The target is an Archease domain-containing protein, with the sequence: MIELGKCLGIYRFQSAEVLDLSAWPRPTTADIALRAFASSPSRLFTEATLGMQNILLSENAQKNLNTHIRSSGVWQISAPRNRDEKQWDLLLVQWMEEVLYRSEIHGEWLVDCHLNFQWNTKEVIVNAQVSWIENEEIEREIEIKAVTTHELQFSELKQGENAYSTWEQVPDFQGPGWFCDVVFDI

The starting binder is a nanobody (VHH), numbered sequentially along its chain: AVQLQASGGGFVQPGGSLRLSCAASGFTGRLLQMGWFRQAPGKEREFVSAIFLIYGRTYYADSVKGRFTISRDNSKNTVYLQMNSLRAEDTATYYCAAEILDSSSVSRGTRYWGQGTQVTVSS

Predicted structure:
């Protein structure tokens, strides 16, 4: 079993593992899908979010990303808490929609984030430390119309557990760790 | 008042090294990011490198990637820029900058600038 080698490939931002991906898009004719994985929910939100942003960027924009001046700040969202269980999956969708909204409405193209979660009895509050580039400086390859709940997954896997993929070119994920699957409407 | 104290500039031959430092003080808000910009005579100020202080993530302009390294000292709100393999085109006044979230009711950090420190690379 090759899990440890693939787990190193999951964390895109590890400088020593430049060839490994933490998120894989699934090309389709109508939609695109993303699988991401990480060691914690907070890291998984980061990896999935940056995976979404990479799907949107042209190859040239990806190469030139570090030539742009980055602004930084803190973004906040909240969601009602519908059940005692933490609704990580729906919260991820809401967060990704906020990222898309910030780009479209405020011209803030997110390039990095770190999220903190406060799970209260009636709501969850997300505080995200973010950095962004001005939207007009970014060349995009595609546009996302919506982050959907189709086949949405966000789960922790224990050692020996597997998240099998039904998507062409998207690998299975073997625990331990957290993974998610997200489908975008293009 | 927010103060960014930069030091470490100087004169060096091509291929040489210098280490800049910048210490942030006098702020009450949340320090989000610190970094370096530079400005050569007759040119616009350009980005060099930055670090996100909470998460420790770094990024670099392509012109310095692989030669410059930004780092931090968590105990002092201080960042360093190690500049190796210096070239004549690195000659500039180097400015430290910080982004500070002055209030929990705002979402964008305010950028503050330090005084420049001169770096001159010449034979």
């Amino acid at each position: 079993m090759i899990e440890l080698g693939k787990c190193l490939g999951i964390y895109r931002f590890q400088s020593a593992e430049v060839l490994d991906l933490s998120a894989w898009p699934r090309p389709t004719t109508a939609d695109i899908a993303l699988r991401a994985f990480a060691s914690s929910p907070s890291r998984l939100f980061t990896e999935a979010t940056l995976g979404m942003q990479n799907i949107l960027l042209s190859e040239n924009a990806q190469k030139n990303l570090n030539t742009h001046i980055r602004s930084s700040g803190v973004w906040q969202i909240s969601a009602p808490r519908n059940r005692d269980e933490k609704q990580w999956d729906l919260l991820l969708v809401q967060w990704m929609e906020e990222v898309l909204y910030r780009s479209e409405i405020h011209g803030e193209w997110l390039v990095d984030c770190h999220l903190n979660f406060q799970w209260n009895t009636k709501e969850v509050i997300v505080n995200a430390q973010v950095s962004w580039i001005e939207n007009e400086e970014i060349e995009r390859e595609i546009e996302i119309k919506a982050v959907t709940t189709h086949e949405l997954q966000f789960s922790e896997l224990k050692q020996g557990e597997n998240a099998y993929s039904t998507w062409e070119q998207v690998p299975d994920f073997q625990g331990p760790g957290w993974f998610c699957d997200v489908v975008f409407d293009i | 008042a927010v103060q960014l104290q930069a030091s470490g500039g100087g004169f060096v031959q091509p291929g040489g090294s210098l280490r800049l430092s910048c210490a942030a003080s006098g702020f009450t808000g949340r320090l989000l990011q610190m970094g370096w910009f530079r400005q050569a005579p007759g040119k616009e100020r350009e980005f060099v490198s930055a670090i996100f202080l909470i998460y420790g993530r770094t990024y670099y302009a392509d012109s310095v990637k692989g030669r410059f390294t930004i780092s931090r000292d968590n105990s002092k709100n201080t960042v360093y820029l190690q500049m190796n393999s210096l070239r004549a085109e690195d000659t500039a006044t180097y400015y430290c900058a910080a982004e500070i979230l002055d209030s929990s009711s705002v979402s964008r950090g305010t950028r503050y600038w330090g005084q420049g420190t001169q770096v001159t690379v010449s034979s």

All structures and outcomes described here are computed predictions, with no binding measurements behind them.

With the starting nanobody as the reference, the first design changes L to Q at position 32 in CDR1 and R to Q at position 108 in CDR3. L32 rests against target S72 and G73 and makes a backbone hydrogen bond to Q129. R108 forms salt bridges with target E108 and E134, hydrogen-bonds to S71 and lies against W132. The pair is predicted to destabilize the complex severely, and no reliable binding mode emerges. Glutamine lacks both leucine's hydrophobicity and arginine's charge, and either loss could be responsible.

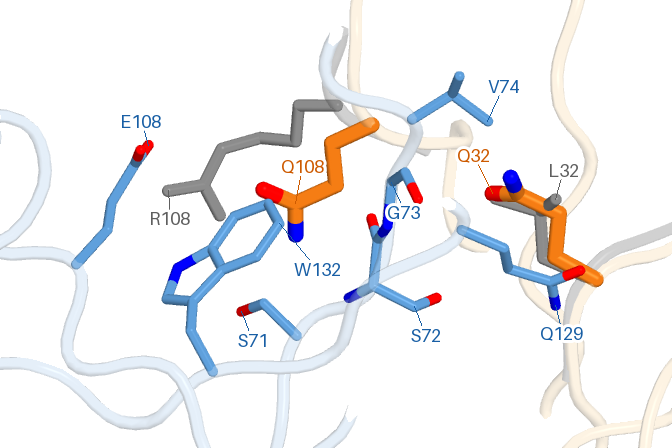
R to Q at position 108 and L to Q at position 32, overlaid on the reference pose, with old side chains in gray, new ones in orange and target residues, including S72, E108, Q129 and W132, in blue. Here and below, any dashes link polar atoms that lie close in one sampled model; a bond that most other predictions lack is treated as absent in the text.

The second design combines S to Y at position 107 with R to S at position 108. S107 pairs its backbone with that of target V74, while R108 reaches target E108, E134 and W132. The predicted effect is strongly negative. The binder cannot be placed with confidence, plausibly because serine is too short and uncharged to replace arginine, although the bulky tyrosine may contribute.

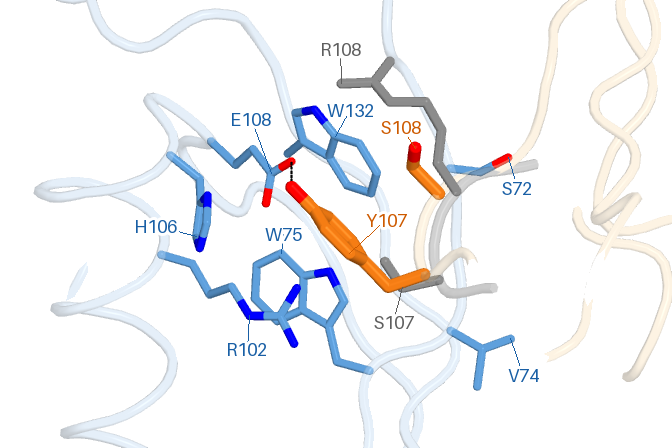
S to Y at position 107 and R to S at position 108, near target V74, W75, E108 and W132.

The third design mutates R to N at position 57 in CDR2, where the arginine lies against target D112 and forms a salt bridge with it. By the model, this variant is less likely to bind. N57 still hydrogen-bonds to target D112, but a neutral amide probably complements the carboxylate less well than a positive charge does.

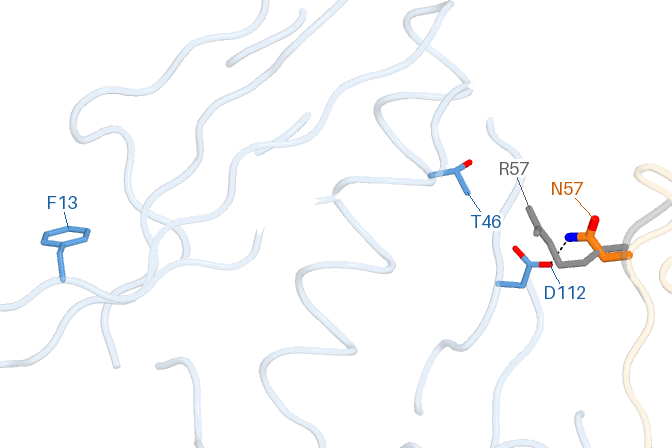
R to N at position 57, with target F13, T46 and D112.

The fourth design introduces Y to F at position 55 and L to H at position 101. Y55 contacts target H114, and L101 contacts target V74. A large destabilization is predicted, leaving no well-defined pose. Placing a polar histidine against valine is a plausible cost, but it cannot be separated from the removal of the tyrosine hydroxyl.

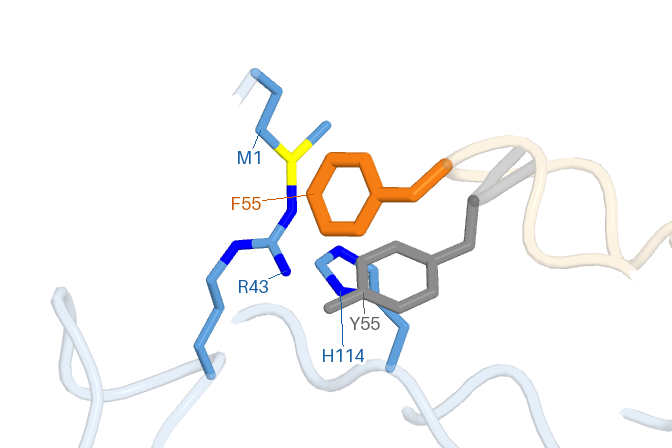
Y to F at position 55, with target M1, R43 and H114.

The fifth design carries Q to E at position 33 and G to A at position 109. Both original residues hydrogen-bond to target S72, G109 from backbone to backbone. The mutations are predicted to stabilize the complex, and this design becomes the reference. E33 forms a salt bridge with target R70 and a hydrogen bond to S131, while A109 keeps the backbone bond and adds packing against S72. Elsewhere, binder F47 meets target N66 and binder F52 reaches target C113 and H114, although binder F37 leaves target I69 and binder E99 loses a hydrogen bond to target S72. The new charge pair, the added methyl group or both may account for the gain.

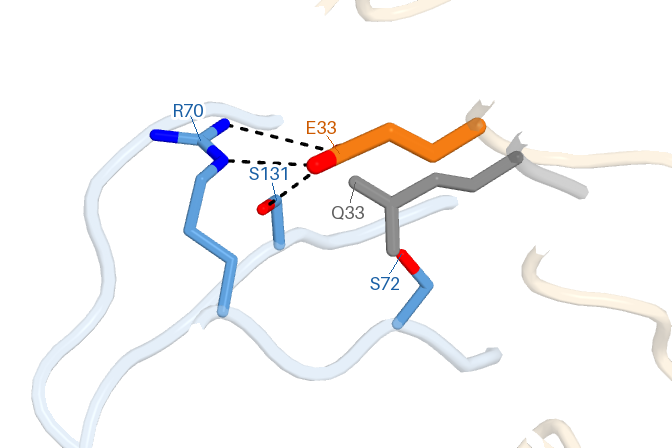
Q to E at position 33, with target R70, S72 and S131.

The sixth design changes I to A at position 54 and R to F at position 108. In the new reference, I54 sits against target H114 and Q129, and R108 pairs with target E108 while leaning on W132. The model makes this variant far less likely to bind and finds no dependable arrangement for it. Alanine presumably gives up packing, and phenylalanine cannot supply a salt bridge.

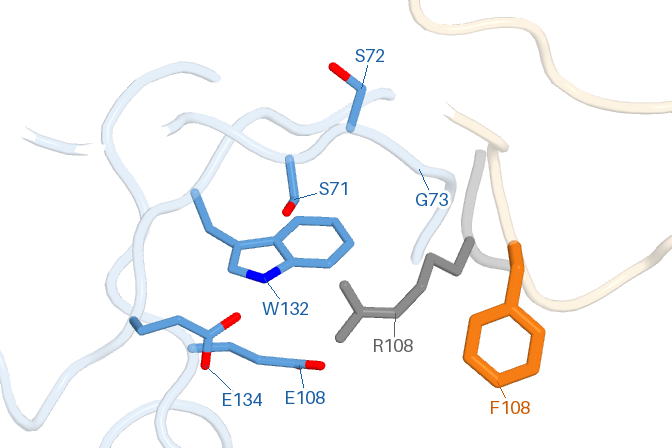
R to F at position 108, overlaid on the reference pose beside target E108, W132 and E134.

The seventh design makes only R to N at position 108, replacing the arginine that engages target E108 and W132. The predicted effect is negative and large. N108 still touches target W132, but the salt bridge is gone. Binder F37 regains target I69 and binder Y55 hydrogen-bonds to target R43, while binder F52 loses target H114. This single mutation suggests that contact with the tryptophan is insufficient without arginine's charge and reach.

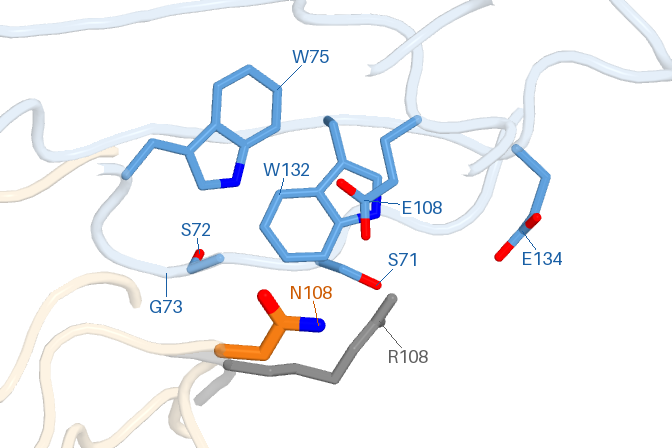
R to N at position 108, with target S71, E108, W132 and E134.

The eighth design pairs I to Y at position 54 with A to Q at position 109. I54 contacts target H114 and Q129, and A109 lies against target S72, their backbones hydrogen-bonded. The complex is predicted to be much less stable, and its geometry becomes uncertain. Both replacements are larger, so crowding at either site is a possible cause.

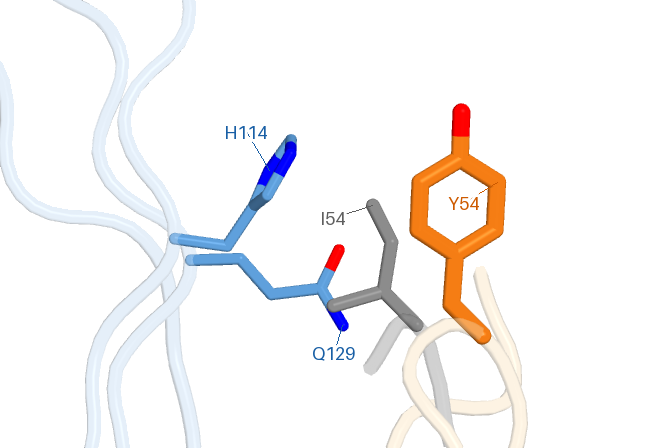
I to Y at position 54, overlaid on the reference pose beside target H114 and Q129.

The ninth design mutates Y to T at position 55. The tyrosine lies against target R43, T46 and H114 and hydrogen-bonds to T46. The predicted effect is positive, and T55 joins E33 and A109 in the reference. The threonine touches target D112 and hydrogen-bonds to it, while packing is lost between binder L32 and target Q129 and between binder F52 and target H114. A hydroxyl on a short side chain appears well placed for the aspartate, which may outweigh the loss of the ring.

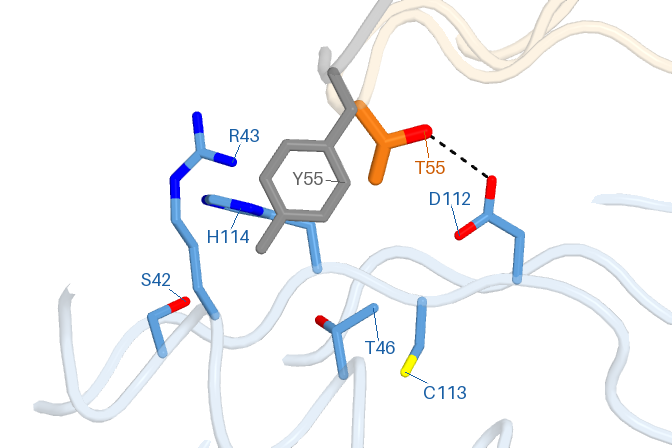
Y to T at position 55, with target R43, T46, D112 and H114.

The tenth design combines E to R at position 33 with I to A at position 54. E33 forms a salt bridge with target R70 and hydrogen bonds with S72 and S131, and I54 rests on target H114 and Q129. Binding becomes far less likely in the model, which yields no trustworthy pose. Repulsion between the new arginine and target R70 is a reasonable explanation, possibly compounded by the smaller side chain at position 54.

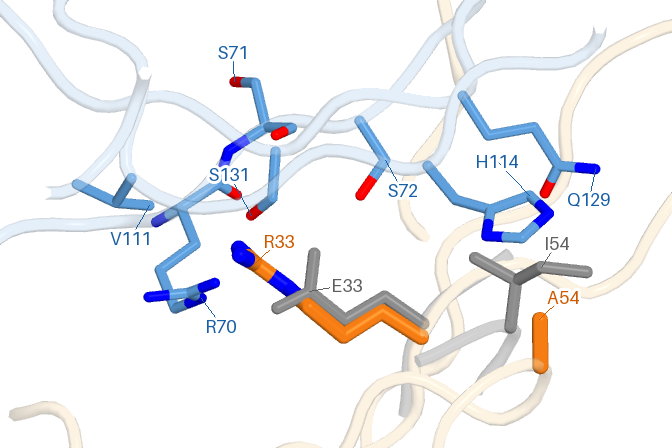
E to R at position 33 and I to A at position 54, overlaid on the reference pose near target R70, H114, Q129 and S131.

The eleventh design changes R to V at position 57. In this reference, the arginine only grazes target E47, L50 and D112. The mutation is predicted to destabilize the complex greatly, and the binder has no clear placement. Such light contacts do not explain so large an effect, although a positive charge near these acidic residues may matter even without close pairing.

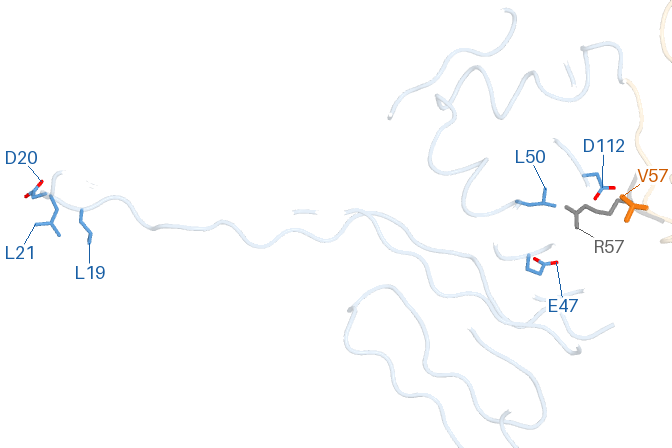
R to V at position 57, with target E47, L50 and D112.

The twelfth design introduces I to L at position 54 and S to D at position 107. I54 touches target H114 and Q129, and S107 bonds to the backbone of target V74. The predicted effect is strongly negative. Both new residues preserve those contacts, and D107 even adds a salt bridge with target R102. However, binder E33 loses its salt bridge to target R70, and binder F47 and F52 lose their packing against target R70 and S131, respectively. These losses may outweigh the local gain, but neither mutation can be singled out as their cause.

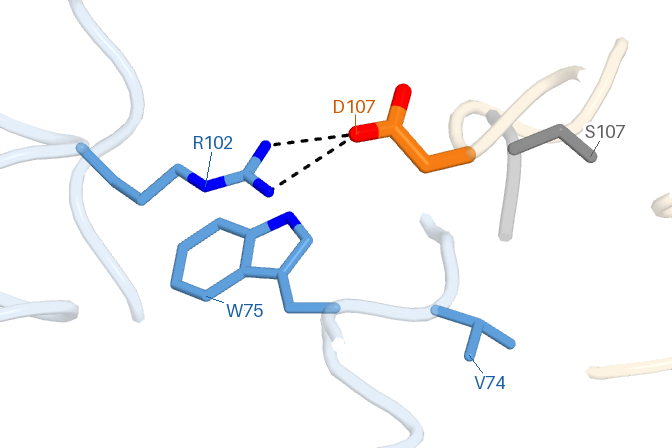
S to D at position 107, with target V74, W75 and R102.

The thirteenth design makes V to S at position 106, a CDR3 residue in marginal contact with target V74. Predicted stability is essentially unchanged, and the reference is kept. S106 has no persistent partner on the target, suggesting that the valine contributes little to the interface.

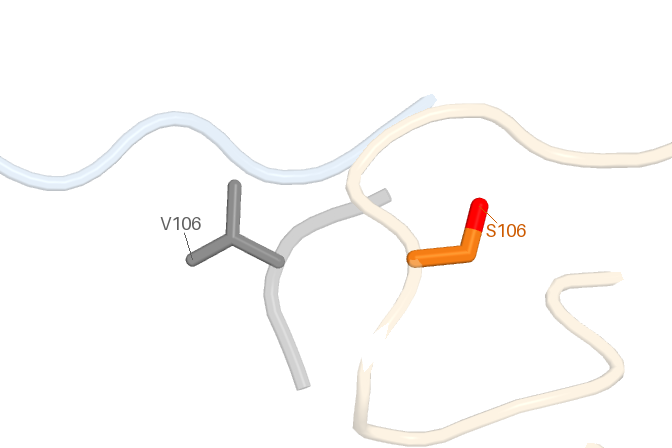
V to S at position 106, with the reference binder overlaid on the new pose and no target residue near enough to draw.

The fourteenth design mutates E to I at position 33, replacing the glutamate that pairs with target R70 and hydrogen-bonds to S72 and S131. By the model, the variant is much less likely to bind. No convincing complex forms, probably because a branched hydrocarbon cannot satisfy this cluster of polar groups.

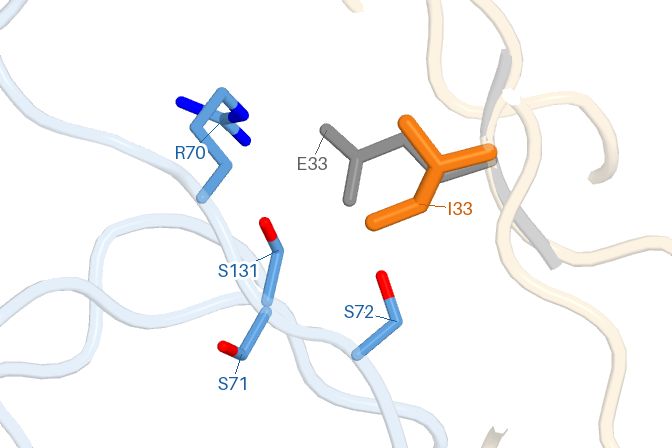
E to I at position 33, overlaid on the reference pose beside target R70, S71, S72 and S131.

The fifteenth design changes V to Y at position 106, where the valine just brushes target V74. The predicted effect is neutral, and the mutation is not carried forward. Y106 makes similarly faint contact with that residue. Tolerance of both serine and tyrosine suggests a position at the rim of the interface with room to spare.

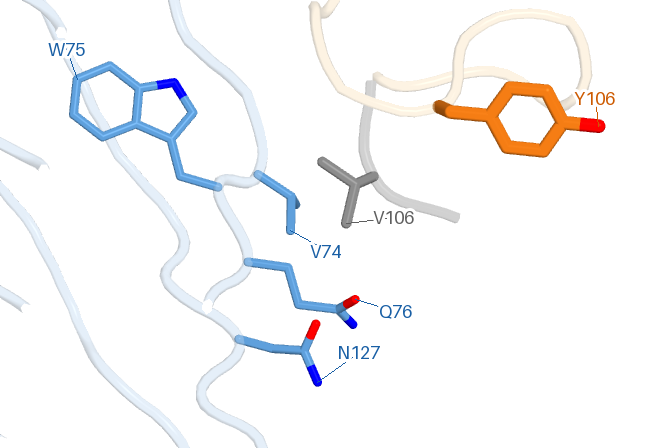
V to Y at position 106, with target V74, W75, Q76 and N127.

The sixteenth design restores starting residues through E to Q at position 33 and A to G at position 109. E33 engages target R70, S72 and S131, and A109 both touches and hydrogen-bonds to target S72. The variant is about as likely to bind, by the model, so the reference retains E33 and A109. Q33 hydrogen-bonds to the backbone of target R70, and G109 keeps the backbone bond to target S72. Binder E99 trades packing for a hydrogen bond at target S72, while binder F47 and Y59 lose some packing. The rearranged hydrogen bonds may compensate, and the advantage seen in the fifth design is not evident with T55 present.

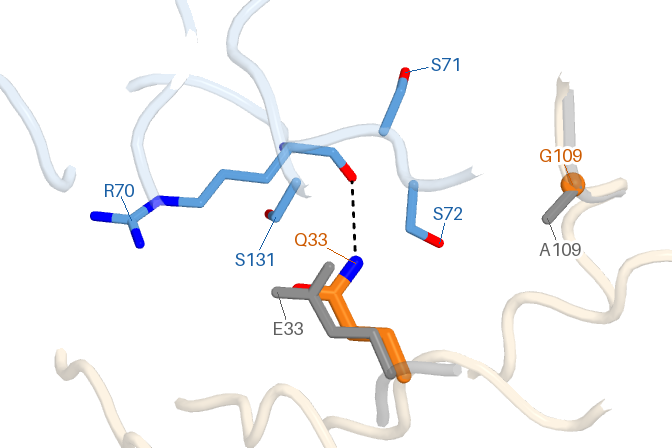
E to Q at position 33 and A to G at position 109, with target R70, S71, S72 and S131.

The seventeenth design carries F to Q at position 52 and V to M at position 106. F52 spreads across target D112, C113, Q129, V130 and S131, whereas V106 scarcely reaches target V74. The pair is predicted to destabilize the complex substantially. Q52 offers only a hydrogen bond to target Q129, M106 makes no lasting contact, and binder E33 loses its bond to target S72. Because position 106 tolerates other substitutions, loss of the aromatic ring is the likelier cause, though it is not tested alone.

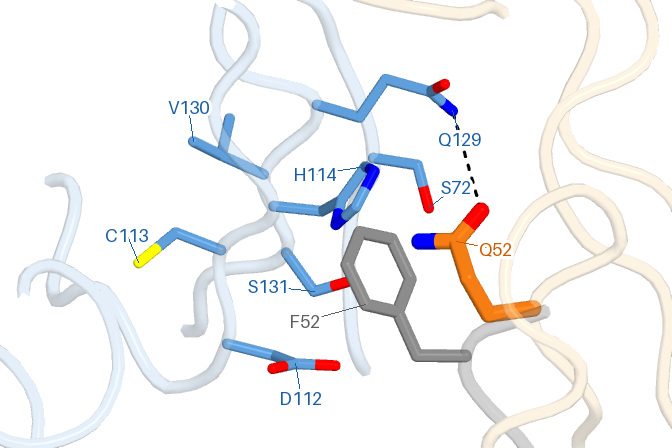
F to Q at position 52, with target D112, C113, Q129, V130 and S131.

The eighteenth design combines I to P at position 54 with Y to F at position 59. I54 contacts target H114 and Q129, while Y59 lies against target R70 and D112 and hydrogen-bonds to D112 and the backbone of V111. The predicted effect is positive, and both mutations enter the reference. P54 preserves the isoleucine's contacts, and F59 rests against target R70 and V111. Binder L32 regains packing with target Q129. Target S72 gains a hydrogen bond from binder E99 but loses its bond to binder E33 and its packing with A109. Proline may stiffen CDR2, and phenylalanine may avoid the cost of burying a hydroxyl, but their contributions are not separated.

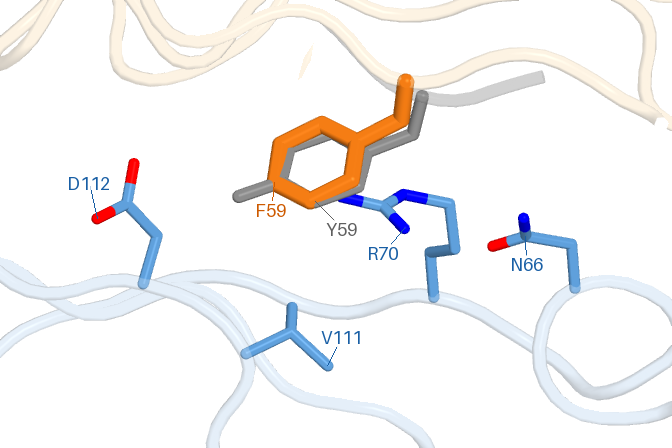
Y to F at position 59, with target N66, R70, V111 and D112.

The eighteenth design ranks highest in the series and is predicted to be far more likely to bind than the starting nanobody, from which it differs by E33, P54, T55, F59 and A109. Its interface is modelled with confidence, and its sequence is: AVQLQASGGGFVQPGGSLRLSCAASGFTGRLLEMGWFRQAPGKEREFVSAIFLPTGRTFYADSVKGRFTISRDNSKNTVYLQMNSLRAEDTATYYCAAEILDSSSVSRATRYWGQGTQVTVSS

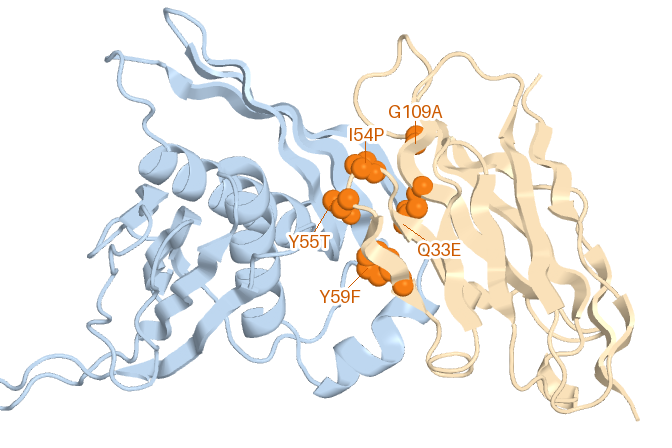
The whole final complex, with the target in pale blue, the binder in pale orange and side chains that differ from the start as orange spheres.

The predictions favor a binder whose CDR3 runs along the target strand from R70 to V74. Binder S107 and A109 pair with its backbone, E99 and R111 add hydrogen bonds, and L101 supplies hydrophobic packing together with L32 of CDR1. Arginine is favored at binder position 108, facing target E108, E134 and W132, and at position 57, facing target E47 and D112. Position 33 calls for a polar side chain compatible with target R70, either glutamate or glutamine.

In CDR2, the predictions favor an aromatic ring at position 52 across the target's strands and a small hydroxyl-bearing residue at 55 beside target D112. Proline at 54 and phenylalanine at 59 are favored as a pair, while position 106 in CDR3 accepts small and large residues alike. The clearest things to avoid are neutral replacements for the arginines at 57 and 108 and a hydrophobic residue at 33. Paired mutations also argue, less firmly, against a positive charge at 33, polar residues at 32, 52 or 101, and bulk at 54 or 109.